Substitutions in a minibinder against GroES

The starting design is a 79-residue minibinder that meets its target, the co-chaperone GroES from Betaproteobacteria, with two helices and the loop between them.

Target sequence: MKLRPLHDRLVIKRLDEVLAVGNGKILEDGKVRALDVKVGDKVLFGKYSGQTVKVDGDELLVLREDDVMAVIA

Starting design: STRMVLETALEFAEDVVEDFEAGRPPPPAYAWIKTREDLREQLKLWLEIMEKVERREELSESQREMVERARRIVRDFAQ

This is the structural model for those sequences.
Amino acid sequence: MKLRPLHDRLVIKRLDEVLAVGNGKILEDGKVRALDVKVGDKVLFGKYSGQTVKVDGDELLVLREDDVMAVIA
Amino acid sequence: STRMVLETALEFAEDVVEDFEAGRPPPPAYAWIKTREDLREQLKLWLEIMEKVERREELSESQREMVERARRIVRDFAQ
């Protein structure tokens, strides 16, 4: 089963790695801005941020872009 | 900010190790951490984050101390 995050949400797997990203943030004018985080990035976030989801036995985390403090390059 | 990144990574390392050694469950975001090896991998990642910051920015004495504390945690736990 594949989890597809909507809009400004992203999915994090073990070791803080971005597994999937939404199509982008819907701005006040209705336009969509692509997220500043991409699949494969390692990210720093608040340890109680987001919502945990179990998919096929894997513990995944769904965050909003705004929950991300930093991307590790 | 630089200080926020360092403080956050160090706090996570300290808290998760404390929970693990006490037999308490990790925070929900880290529920995948089941074994000592799982924790060792995550600790190394948090230290790597702090070391990248150390290499890219001029750190204050207190910020350098945070990195050194994280190094000690990883050395004692993950080696």

The binder's first helix lies against target Leu44 to Lys47 and Met69. Its loop, including Tyr30 and Trp32, reaches from target Tyr48 across to Arg14 and Glu59, and its second helix touches target Arg14 to Asp16, Ile72 and Ala73.

All structures and outcomes here come from computer prediction, not measurement, and real binding may differ. Each mutant is compared with the parent, the best design so far. Residues belong to the binder unless marked as the target's.

1. Problem. In the second helix, Asp38 forms a salt bridge with target Arg14, Trp46 grazes target Asp16, and Ile49 rests on target Ile72. Briefly, what do D38E, W46F and I49T do to predicted binding?

Solution. Essentially nothing, so the parent stays. Glu38 loses the salt bridge, while Phe46 and Thr49 keep their predecessors' contacts. That bridge may be dispensable.

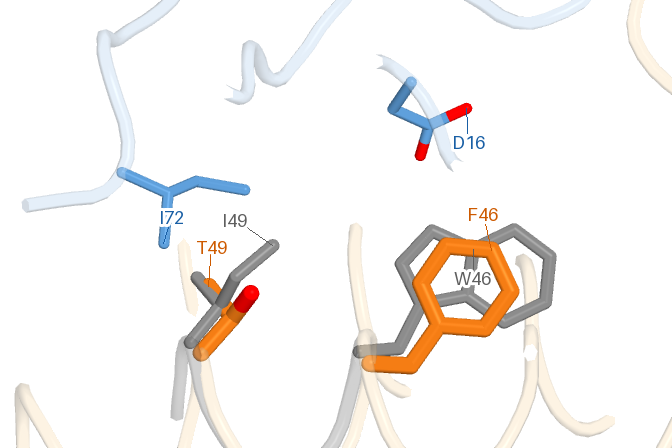
I49T and W46F near target Ile72 and Asp16, with old side chains gray, new ones orange and target residues blue. Only one of the repeated predictions is pictured each time, with dashes for its possible hydrogen bonds; only those that persist from model to model count as bonds in the text.

2. Problem. Phe12, in the first helix, lies on target Phe45, Gly46 and Lys47. In the loop, Pro28 touches target Tyr48, and Trp32 covers target Arg14, Leu15 and Glu59. Does the mutant with F12W, P28L and W32P retain less predicted affinity than the parent?

Solution. Yes, far less, and it is dropped. The model cannot place it reliably. Added bulk at 12, a reshaped loop or the missing Trp32 ring could each be responsible.

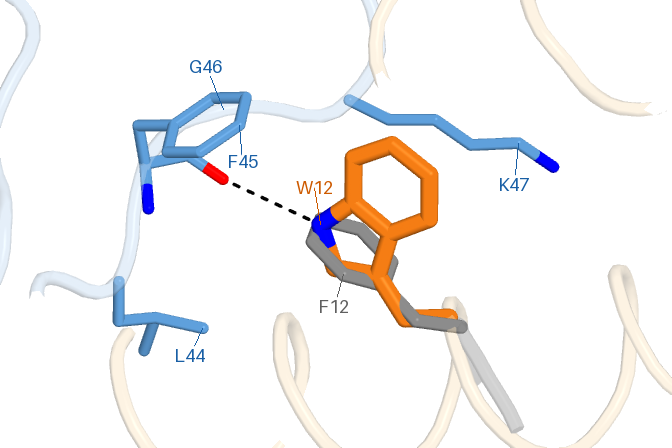
F12W beside target Leu44, Phe45, Gly46 and Lys47.

3. Problem. F12Q replaces the ring lying on target Phe45 to Lys47 with an amide. How would you describe its expected impact on binding?

Solution. Positive, and this mutant becomes the parent. Gln12 hydrogen-bonds to the backbone of target Phe45 and Lys47 and still leans on that lysine. This target loop offers polar backbone groups, which probably suit a slimmer amide better than an aromatic ring.

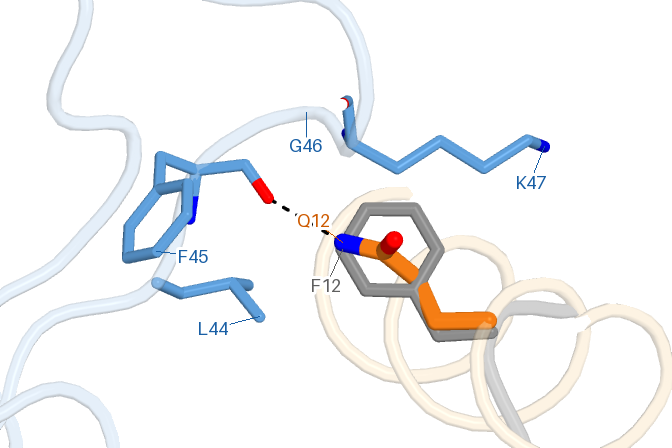
F12Q with target Leu44 to Lys47.

4. Problem. Gln12 hydrogen-bonds to the backbone of target Phe45 and Lys47. Briefly, what does Q12I do to modelled binding?

Solution. It has no appreciable effect, and Gln12 stays. Ile12 cannot make those bonds but fits against target Gly46 and Lys47. Packing may compensate, and some of glutamine's advantage may simply come from removing the ring.

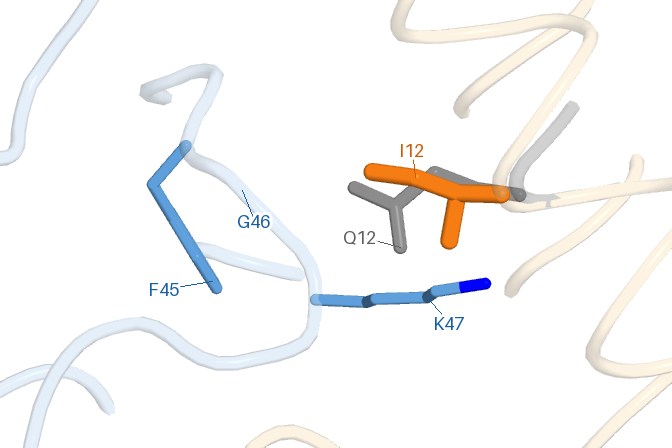
Q12I with target Phe45, Gly46 and Lys47.

5. Problem. Val5, early in the first helix, touches target Leu44. Does the V5M mutant retain less computed affinity than the parent?

Solution. No, about the same, and Val5 stays. Met5 also reaches target Ala70, but Gln12 loses its bond to the target Lys47 backbone, perhaps cancelling any gain.

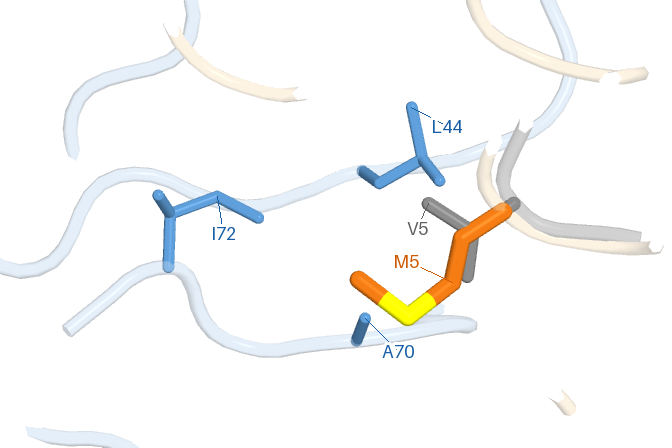
V5M near target Leu44, Ala70 and Ile72.

6. Problem. Tyr30 hydrogen-bonds to target Asp16 and nestles against target Phe45 and Lys47. Glu41, in the second helix, forms a salt bridge with target Arg14. How would you describe the predicted impact of Y30I with E41N?

Solution. Negative, so neither is kept. Ile30 only brushes target Lys47, and Asn41 only brushes target Leu15. Isoleucine lacks tyrosine's reach and hydroxyl, and asparagine lacks glutamate's charge, so either could explain the loss.

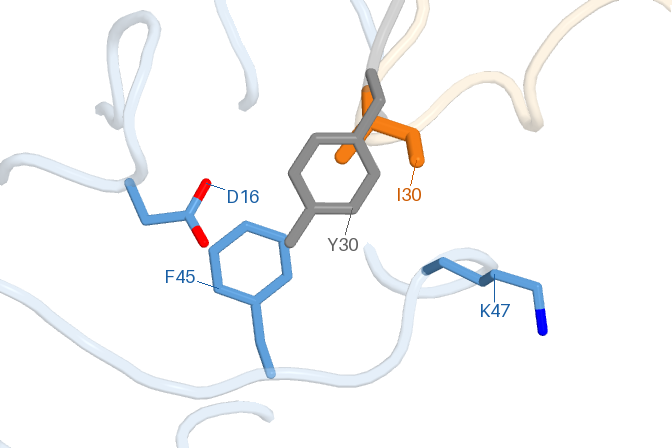
Y30I with target Asp16, Phe45 and Lys47.

7. Problem. Trp32 spans target Arg14, Leu15 and Glu59. Briefly, what does W32F do to predicted binding?

Solution. It impairs it greatly, and Trp32 stays. Phe32 holds only target Arg14, and Gln12, Pro28 and Ala29 also lose contacts. The broad indole ring seems to seat the whole loop, and a smaller aromatic cannot replace it.

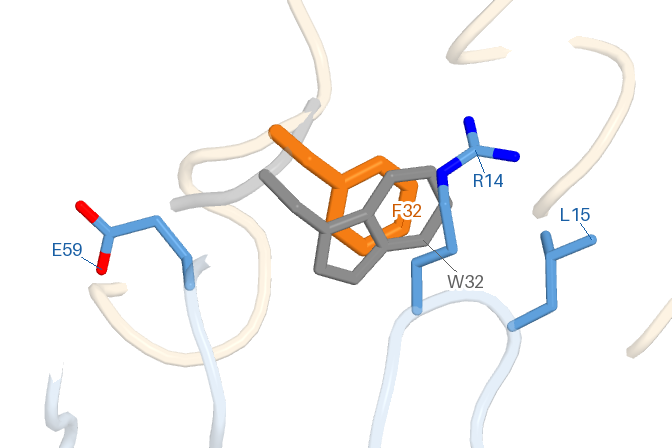
W32F with target Arg14, Leu15 and Glu59.

8. Problem. Ala31, in the loop, touches target Glu59. Does the A31K mutant retain less modelled affinity than the parent?

Solution. No, roughly the same, so the parent stands. Lys31 lies along target Thr52 and Glu59 without forming a salt bridge. There seems to be room here, but a nearby opposite charge does not guarantee pairing.

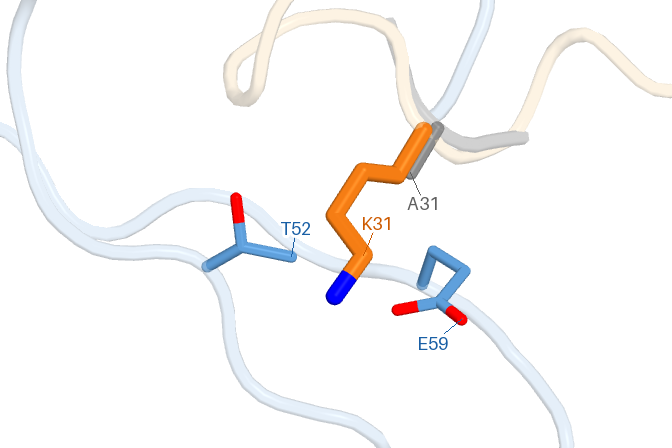
A31K with target Thr52 and Glu59.

9. Problem. Gln12 bonds to the backbone of target Phe45 and Lys47, and Tyr30 to target Asp16. How would you describe the expected impact of Q12M with Y30L?

Solution. Strongly negative, and both are discarded. No trustworthy binding pose emerges. Neither new side chain can hydrogen-bond as before. Since position 12 tolerates isoleucine, the loss of Tyr30 is the likelier cause, though it is not isolated.

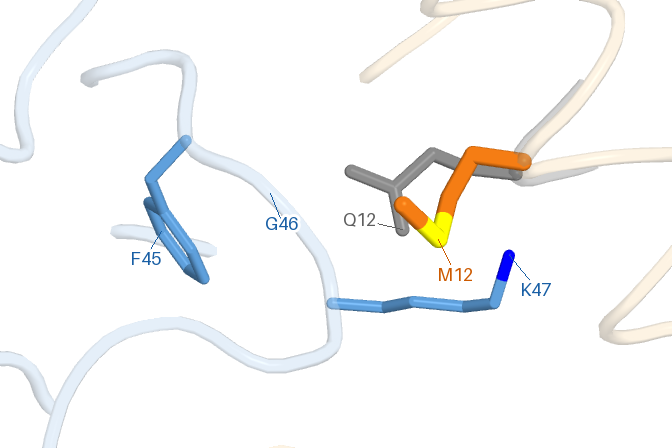
Q12M, laid onto the parent's pose, with target Phe45, Gly46 and Lys47.

10. Problem. Val5 touches target Leu44. Lys52, in the second helix, rests on target Ile72 and hydrogen-bonds to the backbone of target Ala73. Briefly, what do V5W and K52L do to computed binding?

Solution. They impair it and are not kept. Trp5 contacts target Leu44 and Ala70, as methionine does, while Leu52 only skims target Ile72 and Ala73. Lost contact at 52 or excess bulk at 5 may be to blame.

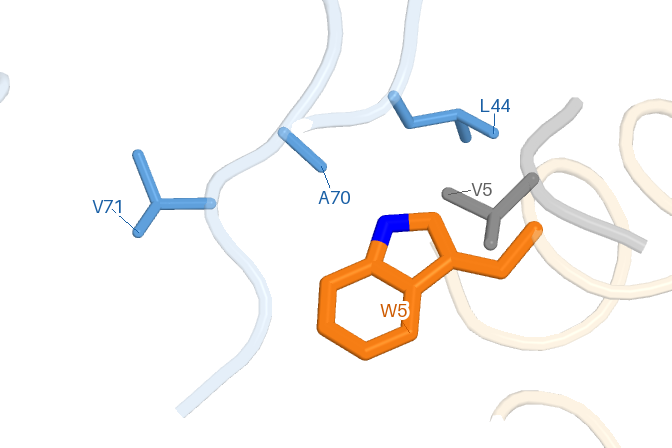
V5W near target Leu44, Ala70 and Val71.

11. Problem. Tyr30 contacts target Asp16, Phe45 and Lys47, Ala31 touches target Glu59, and Glu41 pairs with target Arg14. Does the mutant with Y30R, A31H and E41T retain less predicted affinity than the parent?

Solution. Yes, so the parent stays. Arg30 forms a salt bridge with target Asp16 and keeps target Phe45, but leaves target Lys47. His31 stays on target Glu59, and Thr41 moves to target Leu15. The new bridge apparently cannot offset the losses, which include contacts from Gln12, Asp15 and Pro28.

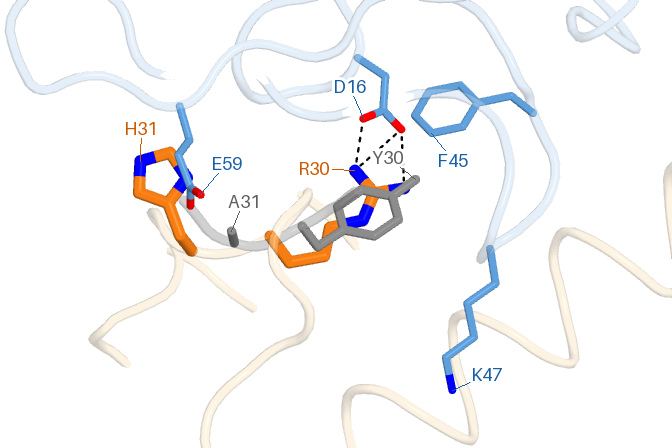
Y30R and A31H with target Asp16, Phe45, Lys47 and Glu59.

12. Problem. Pro28 rests on target Tyr48, and its backbone bonds to target Thr52. Lys52 holds target Ile72 and Ala73. How would you describe the modelled impact of P28L with K52E?

Solution. Negative, and neither is carried forward. Leu28 scarcely reaches target Thr52, and Glu52 has no lasting contact. Both positions give up packing and a hydrogen bond, so either may matter.

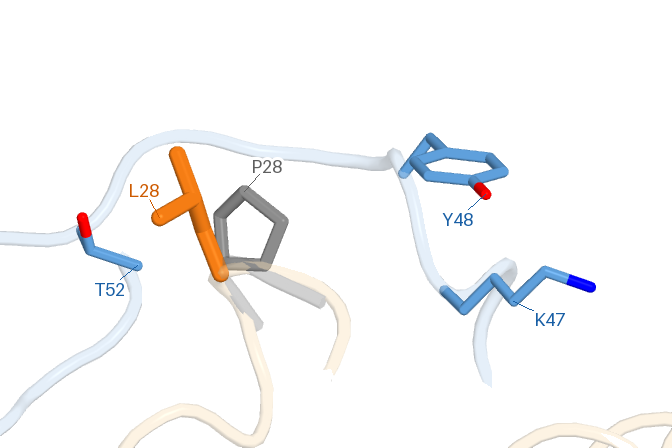
P28L with target Lys47, Tyr48 and Thr52.

13. Problem. In the first helix, Met4 grazes target Met69 and Glu11 grazes target Lys47. Lys52 contacts target Ile72 and Ala73. Briefly, what do M4F, E11D and K52Y do to expected binding?

Solution. They have little effect, and the parent remains. Phe4 settles on target Met69, and Asp11 loses touch. Tyr52 keeps target Ile72 without the Ala73 bond, suggesting that packing matters more here than that bond.

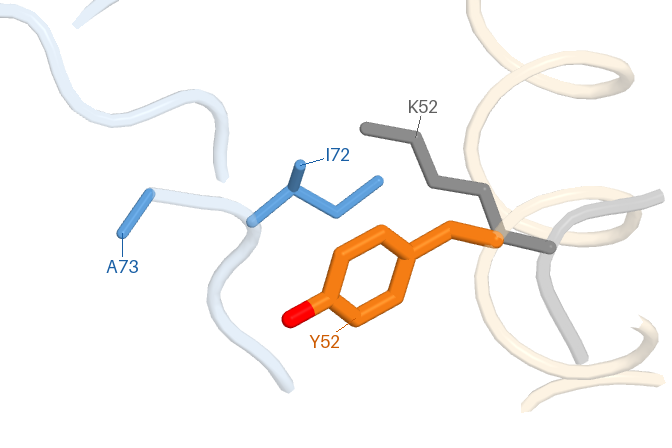
K52Y with target Ile72 and Ala73.

14. Problem. Val16, in the first helix, has no stable target contact, while Pro28 touches target Tyr48 and Thr52. Does the mutant with V16F and P28E retain less predicted affinity than the parent?

Solution. No, it holds more and becomes the parent. Phe16 reaches target Lys47, whose long hydrocarbon stem can support a ring. Glu28 lies against target Thr52 and hydrogen-bonds to it. Ile49 also gains target Leu44, though several other contacts with target Lys47 lapse. Either substitution, or both, could supply the gain.

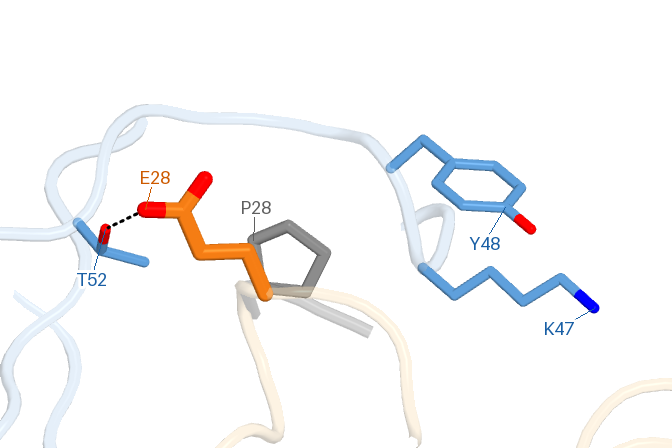
P28E with target Lys47, Tyr48 and Thr52.

15. Problem. Glu28 contacts target Thr52, and Asp38 forms a salt bridge with target Arg14. How would you describe the computed impact of E28D with D38G?

Solution. Strongly negative, so the parent stands. The shorter Asp28 hardly meets target Thr52, and Gly38 makes no lasting contact. The first mutant loses the same bridge at no net cost, so lost reach at 28 or glycine loosening the helix seems more plausible.

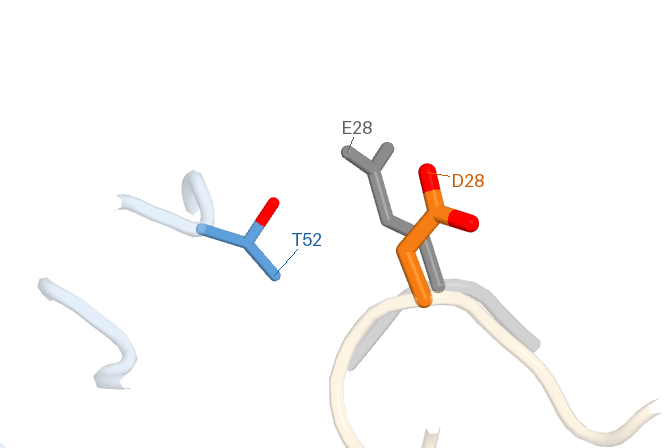
E28D beside target Thr52.

16. Problem. Met4 rests on target Met69, and Leu45, in the second helix, on target Leu15, Asp16 and Lys42. Briefly, what do M4E and L45T do to predicted binding?

Solution. They leave it about level, and the parent stays. Glu4 and Thr45 make only glancing contact with the same partners, so the original packing probably contributes little.

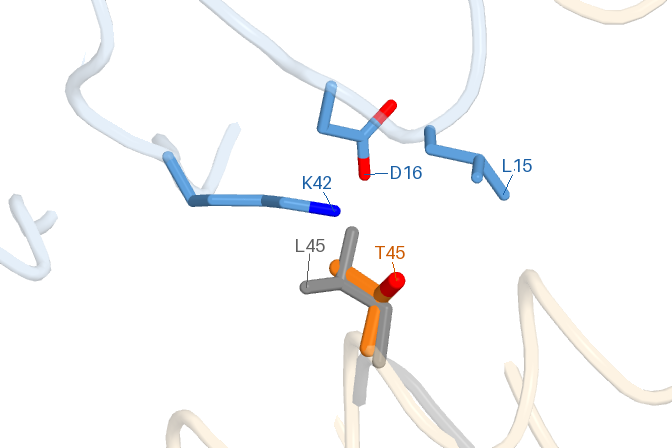
L45T with target Leu15, Asp16 and Lys42.

17. Problem. Glu41 now only grazes target Leu15, and Glu58, in a later loop, has no regular target contact. Does the mutant with E41K and E58G retain less modelled affinity than the parent?

Solution. No, about the same, and neither is kept. Lys41 grazes the same leucine, and Gly58 stays clear. Charge at 41 seems unimportant in this parent, where it has no salt bridge to lose.

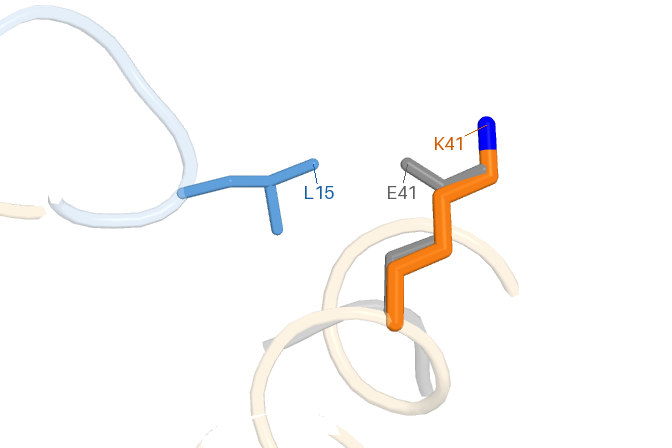
E41K beside target Leu15.

18. Problem. Met4 touches target Met69, and Leu45 touches target Leu15, Asp16 and Lys42. Leu39, in the second helix, makes no persistent target contact. How would you describe the expected impact of M4E, L39V and L45T together?

Solution. Positive, and all three are kept. Glu4 and Thr45 again make faint contact, and Val39 has none. Gln12 gains packing on target Gly46 and Lys47, while Lys52 loses its bond to target Ala73. Only L39V separates this from mutant 16, so it appears to tip the balance, at least in this combination. The contacts do not explain why; it may adjust the binder's own packing.

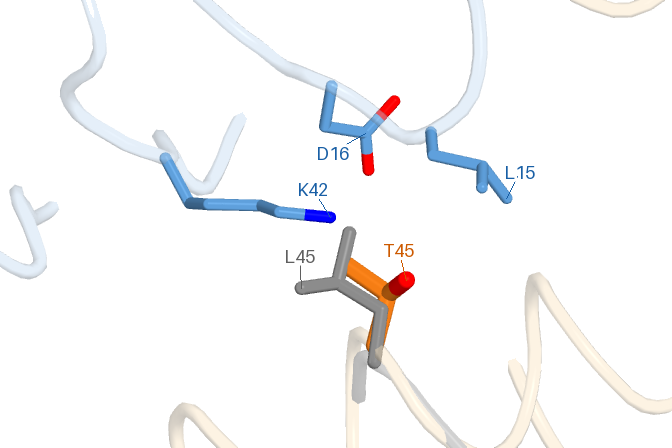
L45T with target Leu15, Asp16 and Lys42.

This last mutant is the best overall, carrying M4E, F12Q, V16F, P28E, L39V and L45T. It is predicted to bind far better than the starting design, with a confidently modelled interface.

Final design: STREVLETALEQAEDFVEDFEAGRPPPEAYAWIKTREDVREQLKTWLEIMEKVERREELSESQREMVERARRIVRDFAQ

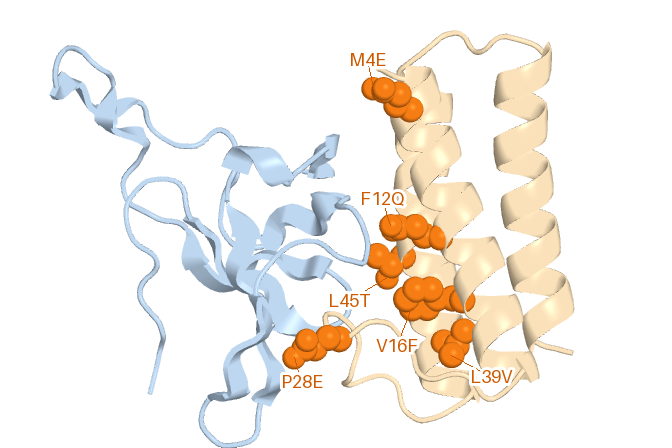
The final complex, with the target pale blue, the binder pale orange and side chains that differ from the start as orange spheres.

What does GroES want from a binder? The predictions most clearly favor tryptophan at 32, over target Arg14 and Leu15, and glutamine or isoleucine rather than phenylalanine at 12, against target Phe45 to Lys47. They also favor keeping Tyr30, which joins packing to a hydrogen bond with target Asp16, although every replacement comes with other substitutions. Phe16 on target Lys47 and Glu28 on target Thr52 are favored as a pair, and Val39 alongside Glu4 and Thr45.

Around these, Val5, Thr8 and Ile49 cover the nonpolar patch of target Leu44, Met69, Ala70 and Ile72, Asp15 pairs with target Lys47, and Gln42 bonds to target Asp16. Position 52 appears to need a side chain that reaches target Ile72, such as lysine or tyrosine. Positions 4, 31, 41 and 45 show some latitude.

The predictions argue against shrinking Trp32 or replacing Tyr30 and, less certainly, against leucine or aspartate at 28, glycine at 38, and leucine or glutamate at 52. An extra contact or salt bridge does not by itself bring better predicted binding.